# Design review of a minibinder for ribonuclease VapC

The target is ribonuclease VapC from Gammaproteobacteria.

Target sequence: MGLIIDTNVFIDAENGRLELGAIPVLQTEPVFIPAITVSELLTGVKLAKTPEEYMHRHAYAESILNSIPVLDFDTEVARTYAELYAQALGQQRRSNLNVHDLQIAATALVQGYSILTTNVDDFKGVPGVRLVSPYALQGNTIHEDQASYSQSS

Starting binder sequence: ETMLDRLMYPLILNFLKAIEASGADLTDEEKAKAVHPNIVKILGGDEEALNRAFKRKFKAAKKKLA

Folding the sequences together gives this model.
């Protein structure tokens, strides 16, 4: 089963808040990044405040892009995104929608893949997505995995 | 081939490229000491296995850039 890696996992690893090598699912599953993650990582490079920060972020982003296949935001993903976005607007009408997370979710739904994310709450309310949190693999209890399985059943 | 196996070499190569582009006059040992902490921070895991892989892949990255 494929696994889509949310941008925040890479950000947390870059900052030393988690270790990619300590996440067993990354060692056993095919991994992918959604197209929006490419734009988020490269935006972070553009926003670097010093040459040292730029060089570090650029090296990190390019390493990810050279190593992990990207899932494009194509027409099929766009159709699924439209369904998710319309549902979110109908439910809240005035909600603070995270359109980047909806793009990730749409990509995951089209592929039938799970999403590895540090912020499972960002995806609550999106029907049909399966979520995995890296923190349970470091000894923390994962309530989000249980909620995700409940939502998918 | 795990995602970690695929990611470690590009990380080493691109951090090394960044050091060399900075113009700093460093020995190979000094470059390795500058790159290694970033690899440990990002990947972590079994440190002994990581250090063995780092040693091999750093030598490969230096040869690539030579």
């Amino acid at each position: 089963m494929g696994l889509i890696i949310d941008t925040n996992v890479f950000i947390d690893a870059e900052n030393g808040r988690l270790e990619l090598g300590a996440i067993p699912v990354l060692q056993t599953e095919p991994v992918f990044i959604p197209a929006i993650t490419v734009s988020e990582l490269l935006t972070g490079v553009k926003l670097a405040k010093t040459p040292e920060e730029y060089m570090h972020r650029h090296a990190y982003a390019e390493s990810i892009l050279n190593s992990i296949p990207v899932l494009d935001f194509d027409t099929e993903v766009a159709r699924t995104y439209a369904e998710l976005y319309a549902q979110a607007l109908g439910q809240q009408r005035r909600s603070n929608l995270n359109v980047h997370d909806l793009q990730i979710a749409a990509t995951a739904l089209v592929q039938g893949y799970s999403i590895l994310t540090t912020n499972v709450d960002d995806f609550k309310g999106v029907p049909g997505v399966r979520l995995v949190s890296p923190y349970a693999l470091q000894g923390n209890t994962i309530h989000e995995d249980q909620a995700s399985y409940s939502q998918s059943s | 081939e795990t995602m970690l196996d695929r990611l470690m070499y590009p990380l080493i190569l691109n951090f090394l490229k960044a050091i060399e582009a900075s113009g700093a006059d460093l020995t190979d040992e000094e470059k390795a000491k500058a790159v290694h902490p970033n690899i440990v921070k990002i990947l972590g895991g079994d440190e002994e296995a990581l250090n063995r892989a780092f040693k091999r892949k750093f030598k490969a990255a230096k040869k690539k850039l030579a």

All structures and outcomes here come from a structure prediction model, not from measurement, and real binding may differ.

Step 1. T2S+A32E+A60E changes binder Thr2, which rests against target Gln27, and alanines in the second and third helices that make no lasting target contact. Predicted affinity is about the same, so the starting design remains the current lead. Ser2 still reaches Gln27, and neither glutamate engages the target, which probably explains the tolerance.

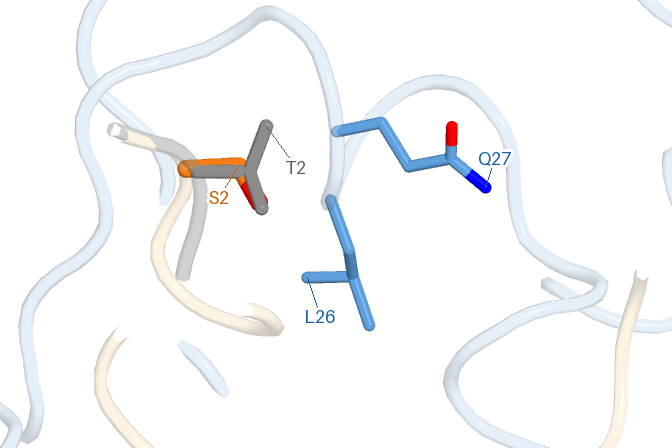
T2S beside target Leu26 and Gln27, with the old side chain in gray, the new one in orange and target residues in blue. In every panel, a dashed line is a polar contact in that particular model; the text follows the consensus of the predictions, so the two can differ.

Step 2. In F15M+K41M+L43K, binder Phe15 starts against target His56 and Ala59. Binder Lys41 touches target Gly16 and hydrogen-bonds to the Glu14 backbone, while binder Leu43 lies on target Leu20 and pairs its backbone with Gly21. The result is a large predicted loss, and the swaps are dropped. The model cannot place this variant reliably, so the cause cannot be traced to any one swap.

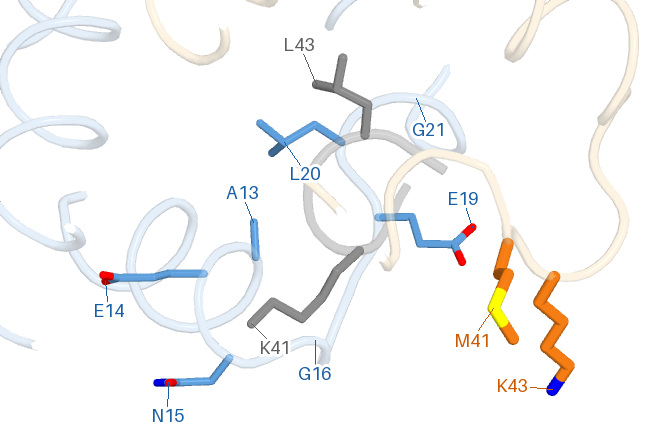
K41M and L43K overlaid on the lead's pose, near target Glu14, Gly16, Leu20 and Gly21.

Step 3. R6M+L7Q+A18M alters the binder's first helix, where Arg6 hydrogen-bonds with target Ser67, Leu7 fits against target Ser63, Ile64 and Ser67, and Ala18 meets target Met55. The set is predicted to impair binding severely and is not kept. No dependable bound structure emerges. A polar glutamine may suit the Ile64 surface poorly, though the other swaps could also contribute.

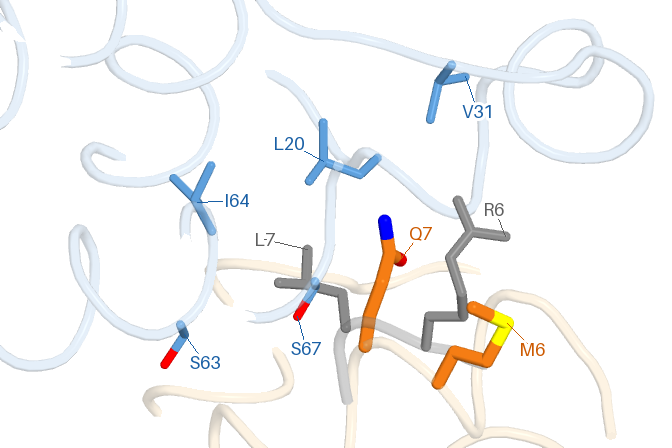
L7Q and R6M superposed on the lead's pose, with target Ser63, Ile64 and Ser67.

Step 4. L7M+L11F+L43R replaces binder Leu7, next to target Ile64, Leu11, against target Tyr60 and Ser63, and Leu43, on target Leu20. Predicted affinity is much lower, and the lead stands. Met7 no longer reaches Ile64, Arg43 leaves Leu20, and Phe11 extends to target Ala59. Binder residues 10, 11 and 14 all lose their hydrogen bonds to Ser63. The first helix appears to shift, and new contacts with target Met55, Glu62 and Asn66 evidently do not compensate.

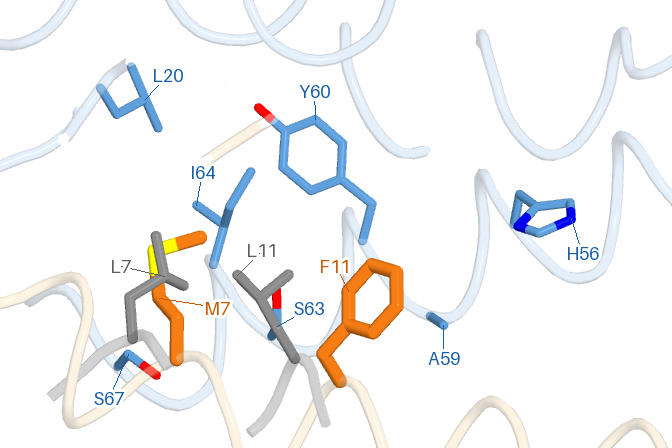
L7M and L11F among target Ala59, Tyr60, Ser63, Ile64 and Ser67.

Step 5. F15K puts a flexible, charged side chain in place of the binder ring that covers target His56 and Ala59. This swap alone brings a large predicted loss and is set aside. Lys15 touches and hydrogen-bonds to His56 but gives up Ala59, and the bond from binder Gly45 to target Glu19 also disappears. A hydrogen bond seems a poor substitute for broad nonpolar contact here.

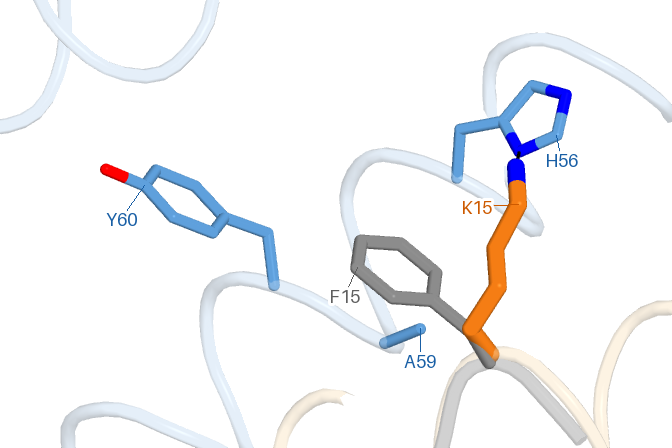
F15K opposite target His56, Ala59 and Tyr60.

Step 6. G44N adds a side chain to the loop after the binder's second helix, where Gly44 only grazes target Glu19. It is predicted to impair binding greatly and is discarded. Asn44 makes fuller contact with Glu19, but the backbone of neighboring Gly45 loses its hydrogen bond to that residue. Glycine may permit a turn or a close approach that positions this bond.

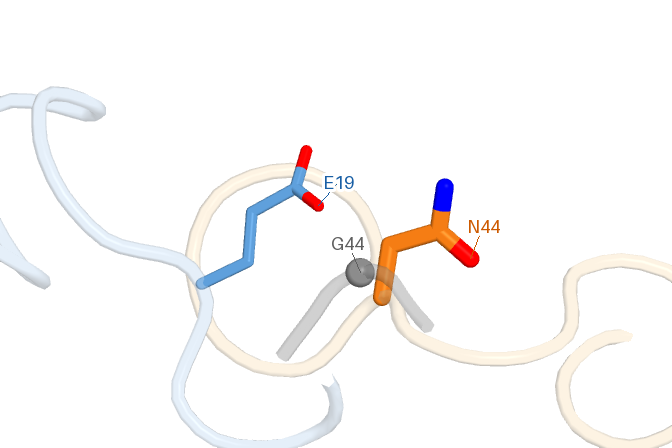
G44N next to target Glu19.

Step 7. M3I+L7R+K41R changes binder Met3, nestled among target Leu26, Val31 and Ile68, together with Leu7 by target Ile64 and Lys41 by target Glu14 and Gly16. Predicted affinity falls steeply, leaving the lead unchanged. The variant's placement is too uncertain to read contacts from. Charge beside Ile64 is a plausible problem, but it is not tested separately.

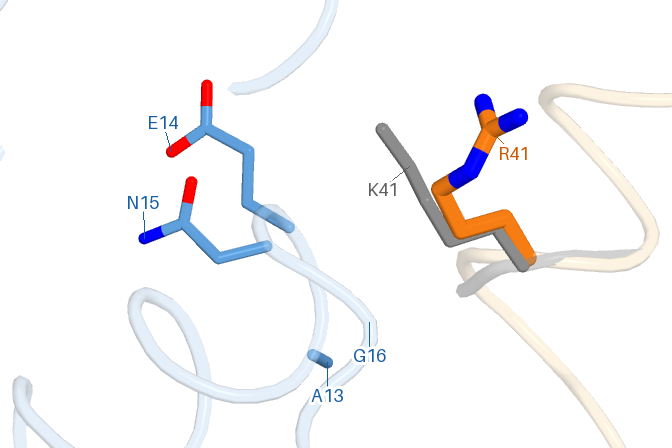
K41R, with the variant laid over the lead's pose, near target Glu14, Asn15 and Gly16.

Step 8. L43D acts on the binder leucine that lies against target Leu20 and forms a backbone hydrogen bond with Gly21. The predicted loss is large, and leucine stays. The model finds no convincing way to seat the variant. Aspartate removes a nonpolar partner for Leu20 and brings negative charge near target Glu19, either of which could disturb the backbone pairing.

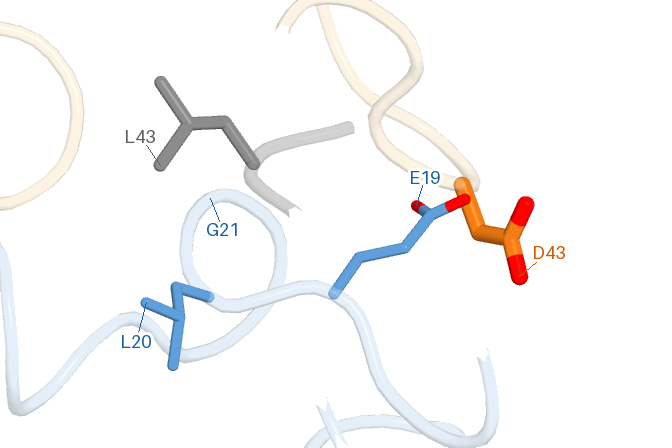
L43D mapped onto the lead's pose, alongside target Glu19, Leu20 and Gly21.

Step 9. L4E+R6K+P10V returns to the binder's first helix. Leu4 touches target Leu20, Gly21 and Gln27, Arg6 bonds with Ser67, and Pro10 sits against Ser63 with a backbone hydrogen bond to it. Predicted binding is essentially unchanged, and the swaps are not adopted. Glu4 trades leucine's contacts for a hydrogen bond to Gln27, Lys6 touches Ser67 without bonding, and Val10 keeps proline's contacts. Binder Leu11 loses its bond to Ser63. These positions may be permissive, or gains and losses may cancel.

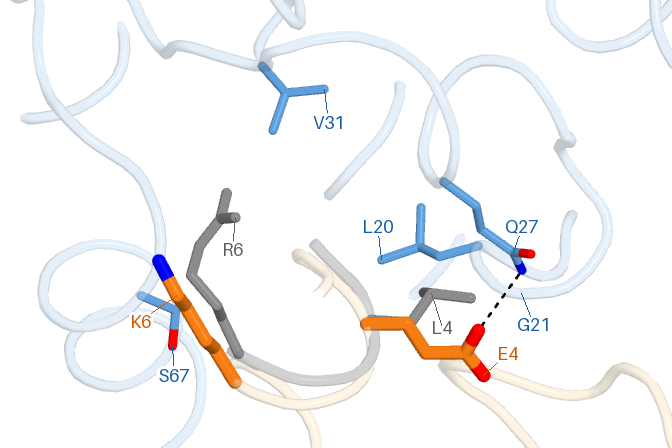
L4E and R6K with target Leu20, Gly21, Gln27 and Ser67.

Step 10. F15V substitutes a small nonpolar side chain for the binder ring over target His56 and Ala59. Predicted affinity is far lower, so phenylalanine is retained. Val15 loses His56 and only brushes Ala59. Taken with F15K, this suggests that the position needs both reach and a broad nonpolar face.

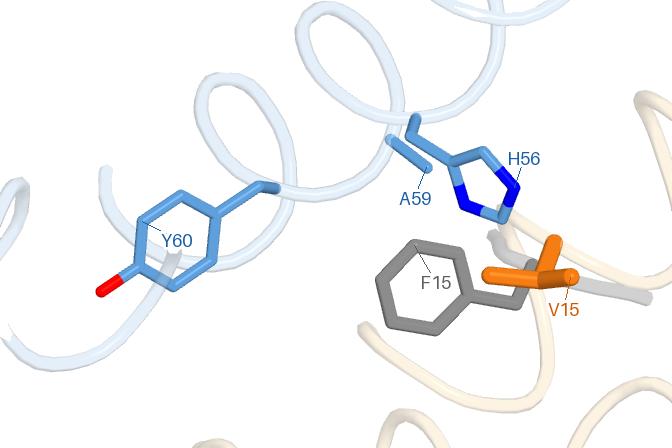
F15V facing target His56, Ala59 and Tyr60.

Step 11. M3F+E20R+N38K changes binder Met3 in the pocket of target Leu26, Val31 and Ile68, binder Glu20, which has no persistent target contact, and binder Asn38, which skims target His56. The combination is predicted to improve binding and becomes the current lead. Phe3 keeps methionine's partners and also reaches target Ile5 and Phe10. Lys38 lies against His56 and hydrogen-bonds to it, while Arg20 stays off the interface. Binder Ser22 now meets target Met55, and binder Lys41 meets target Asn15. A fuller pocket and the His56 bond are both plausible sources of the gain, but neither is isolated.

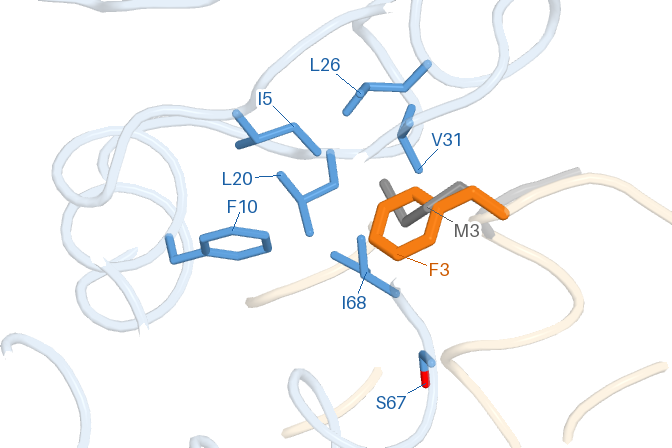
M3F amid target Ile5, Phe10, Leu26, Val31 and Ile68.

Step 12. L7P+A18V+I42Q involves binder Leu7 beside target Ile64, Ala18 beside target Met55, and Ile42, which contacts target Ala13 and Tyr60 and pairs its backbone with Leu20. A large predicted loss follows, and the step 11 design remains the lead. No trustworthy arrangement of the complex is found. Proline could distort the first helix and glutamine could weaken a nonpolar contact, but their shares are unknown.

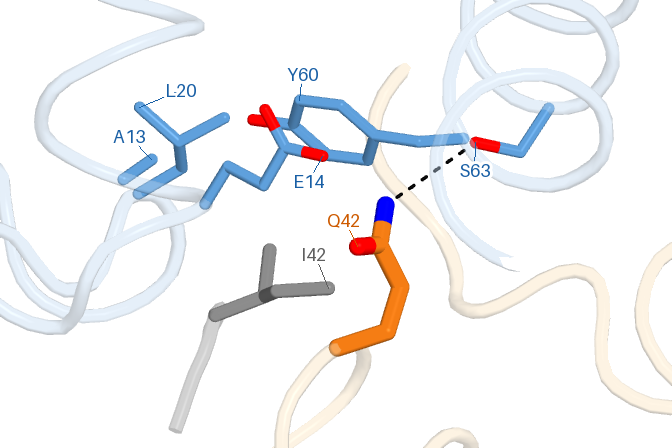
I42Q near target Ala13, Leu20 and Tyr60.

Step 13. P10S replaces the proline within the binder's first helix, which touches target Ser63 and bonds to it through the backbone. Predicted affinity is higher, and the swap is carried into the current lead. Ser10 preserves both interactions and adds a hydrogen bond to target Ser67, against which binder Arg6 now also settles. Removing proline may ease the helix, but valine gave no net gain in the mixed swaps of step 9, so the hydroxyl is the likelier explanation.

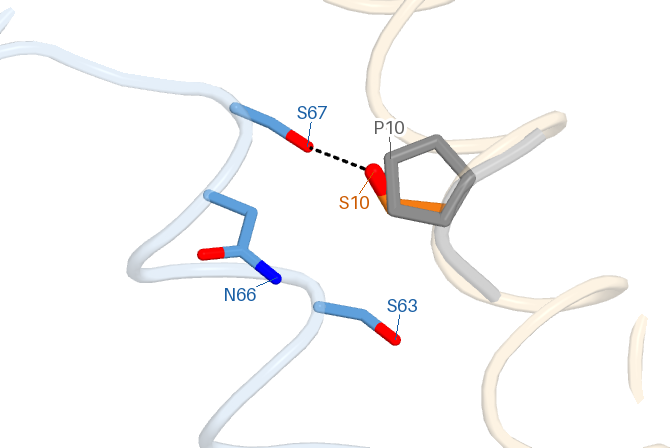
P10S beside target Ser63, Asn66 and Ser67.

Step 14. L4F enlarges a binder side chain that now touches target Leu20, Leu26 and Gln27. It is predicted to impair binding and is left out. Phe4 keeps those partners and adds target Gly21, but binder Phe3 loses target Ile5, Phe10 and Ser67. The extra bulk probably keeps the neighboring ring from sinking fully into its pocket.

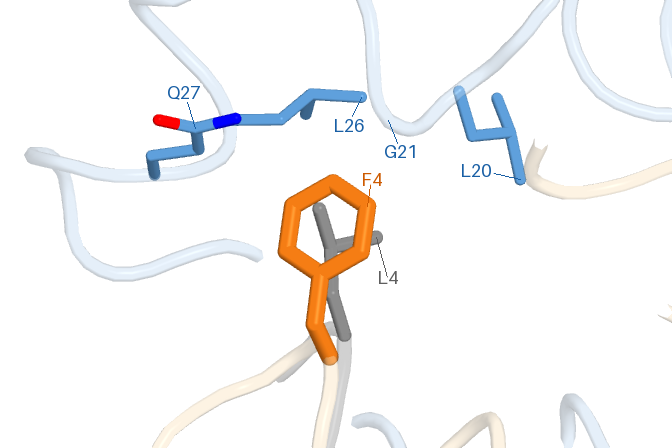
L4F against target Leu20, Gly21, Leu26 and Gln27.

Step 15. N51D introduces a negative charge in the binder's third helix, where Asn51 has no regular contact with the target. The prediction shows no appreciable change, and the lead keeps asparagine. Asp51 also stays clear of the target, consistent with a position that matters little to the interface.

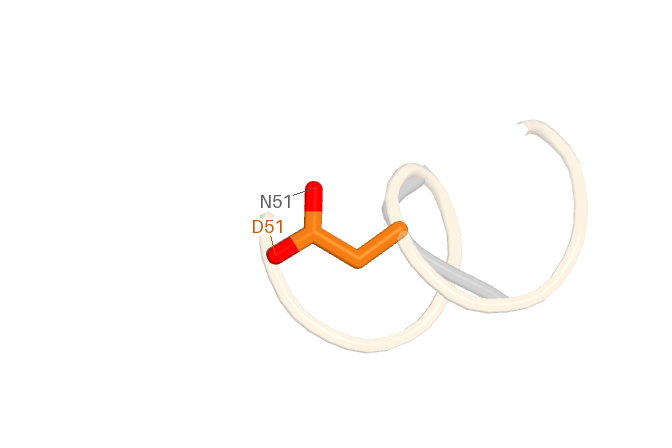
N51D, with no target residue close enough to be drawn.

Step 16. N14D makes the same chemical change at binder Asn14, which touches target Ala59 and hydrogen-bonds to Ser63. Here there is a predicted loss, and the swap is not taken forward. Asp14 keeps both interactions and even adds a bond to the Ser63 backbone, so the contacts do not explain the result. Partly burying a charge, or placing it near target Glu62, may be the cost.

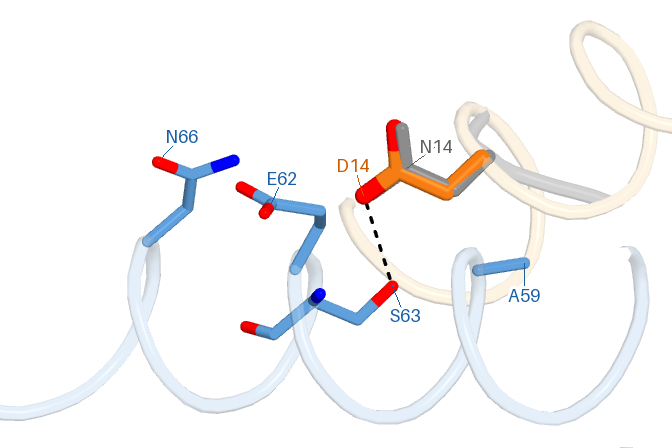
N14D with target Ala59, Glu62 and Ser63.

Step 17. L7H+L11Y+A18Y lines the binder's first helix with rings, replacing Leu7 by target Ile64 and Ser67, Leu11 by Tyr60 and Ser63, and Ala18, now at the fringe of Met55. Predicted affinity is much lower, and the lead holds. His7 bonds to target Ser63 but leaves Ile64 and Ser67. Tyr11 bonds to target His56 but loses its backbone bond to Ser63, and Tyr18 reaches target Tyr54 and Met55. Binder Phe3 again loses target Ile5, Phe10 and Ser67, suggesting that the larger residues together unseat the helix.

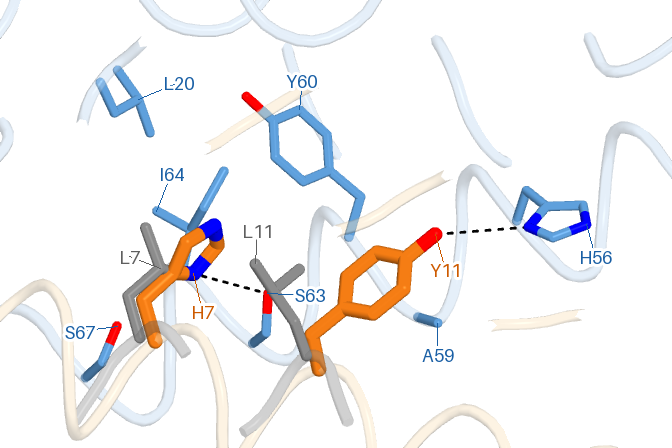
L7H and L11Y among target His56, Tyr60, Ser63, Ile64 and Ser67.

Step 18. L4A+K41E+L43F changes binder Leu4 by target Leu20, Leu26 and Gln27, Lys41 by target Asn15 and Gly16, and Leu43, whose backbone now bonds with both Leu20 and Gly21. The set is predicted to impair binding sharply and is dropped. Ala4 retains only a glancing contact with Gln27, and Phe43 still touches Leu20 but loses the backbone bond to it. Glu41 keeps lysine's contacts, though its charge may be unwelcome near target Glu14. Any of these could contribute.

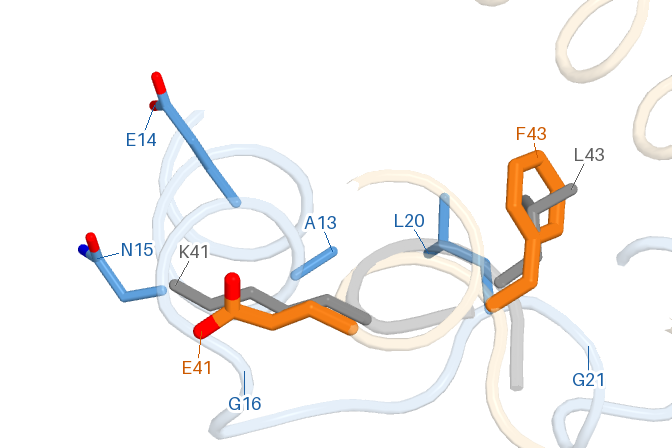
K41E and L43F along target Glu14, Asn15, Gly16, Leu20 and Gly21.

Step 19. F3Y+L11F+F15K alters binder Phe3 in its pocket, Leu11 against target Tyr60 and Ser63, and Phe15 over target His56 and Ala59. The outcome is a large predicted loss, and none is kept. Tyr3 misses target Ile5, Phe10 and Ser67, Phe11 moves from Ser63 toward His56, and Lys15 touches only Ala59. Binder Ser10 and Asn14 trade their Ser63 bonds for others, and binder Lys38 loses its bond to His56. F15K was already costly alone, so the other swaps cannot be judged individually.

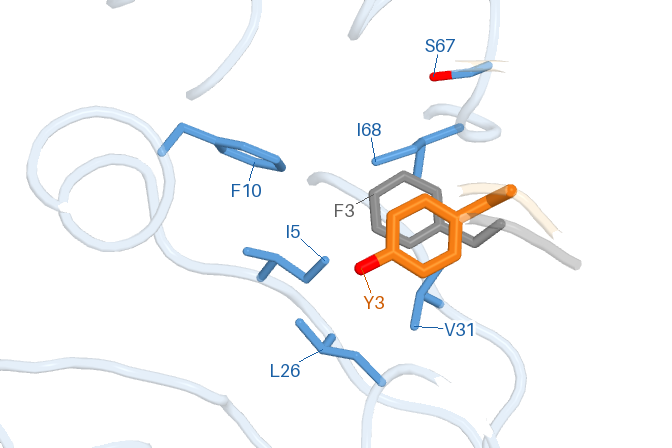
F3Y with target Ile5, Phe10, Leu26, Val31 and Ile68.

The best design overall comes from step 13 and carries M3F+P10S+E20R+N38K. Its interface is modelled with confidence, and its predicted affinity is higher than that of the starting design.

Final binder sequence: ETFLDRLMYSLILNFLKAIRASGADLTDEEKAKAVHPKIVKILGGDEEALNRAFKRKFKAAKKKLA

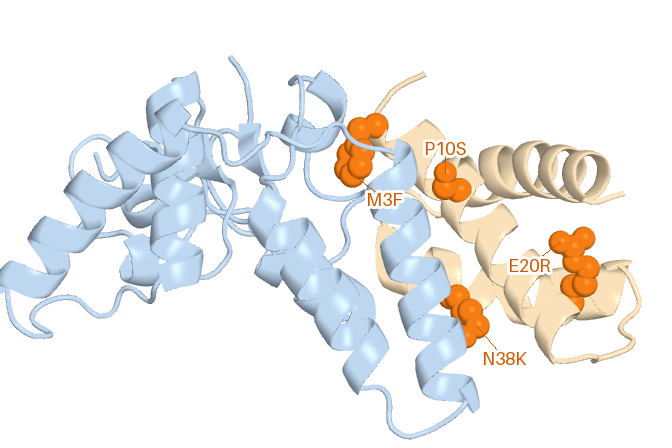
The whole final complex, with the target in pale blue, the binder in pale orange and the side chains that differ from the start as orange spheres.

The predictions favor a binder whose first helix fits closely along the target from His56 to Ile68. At one end, Phe3 fills the pocket of target Ile5, Phe10, Leu26, Val31 and Ile68, with leucine preferred to phenylalanine at binder position 4. At the other, Phe15 covers target His56 and Ala59, where neither lysine nor valine substitutes. Between them, binder Leu7 and Leu11 supply moderately sized nonpolar side chains against target Ile64 and Tyr60. Every variant replacing either has much lower predicted affinity, though always with other swaps present. Target Ser63 and Ser67 suit compact, neutral hydrogen-bonding partners, namely binder Ser10 and Asn14, with Arg6 alongside.

The predictions also favor preserving the end of the binder's second helix and the loop after it. Nonpolar Ile42 and Leu43 pair their backbones with target Leu20 and Gly21, and Gly44 appears to let Gly45 bond to target Glu19. Binder Lys38 at target His56 is worth keeping, although its own contribution is unresolved. The changes to avoid are acids at binder positions 14 and 43, asparagine at 44, and bulk that displaces the first helix, even when it adds contacts. Binder positions 2, 32, 51 and 60 appear to tolerate the swaps tried, with no predicted gain.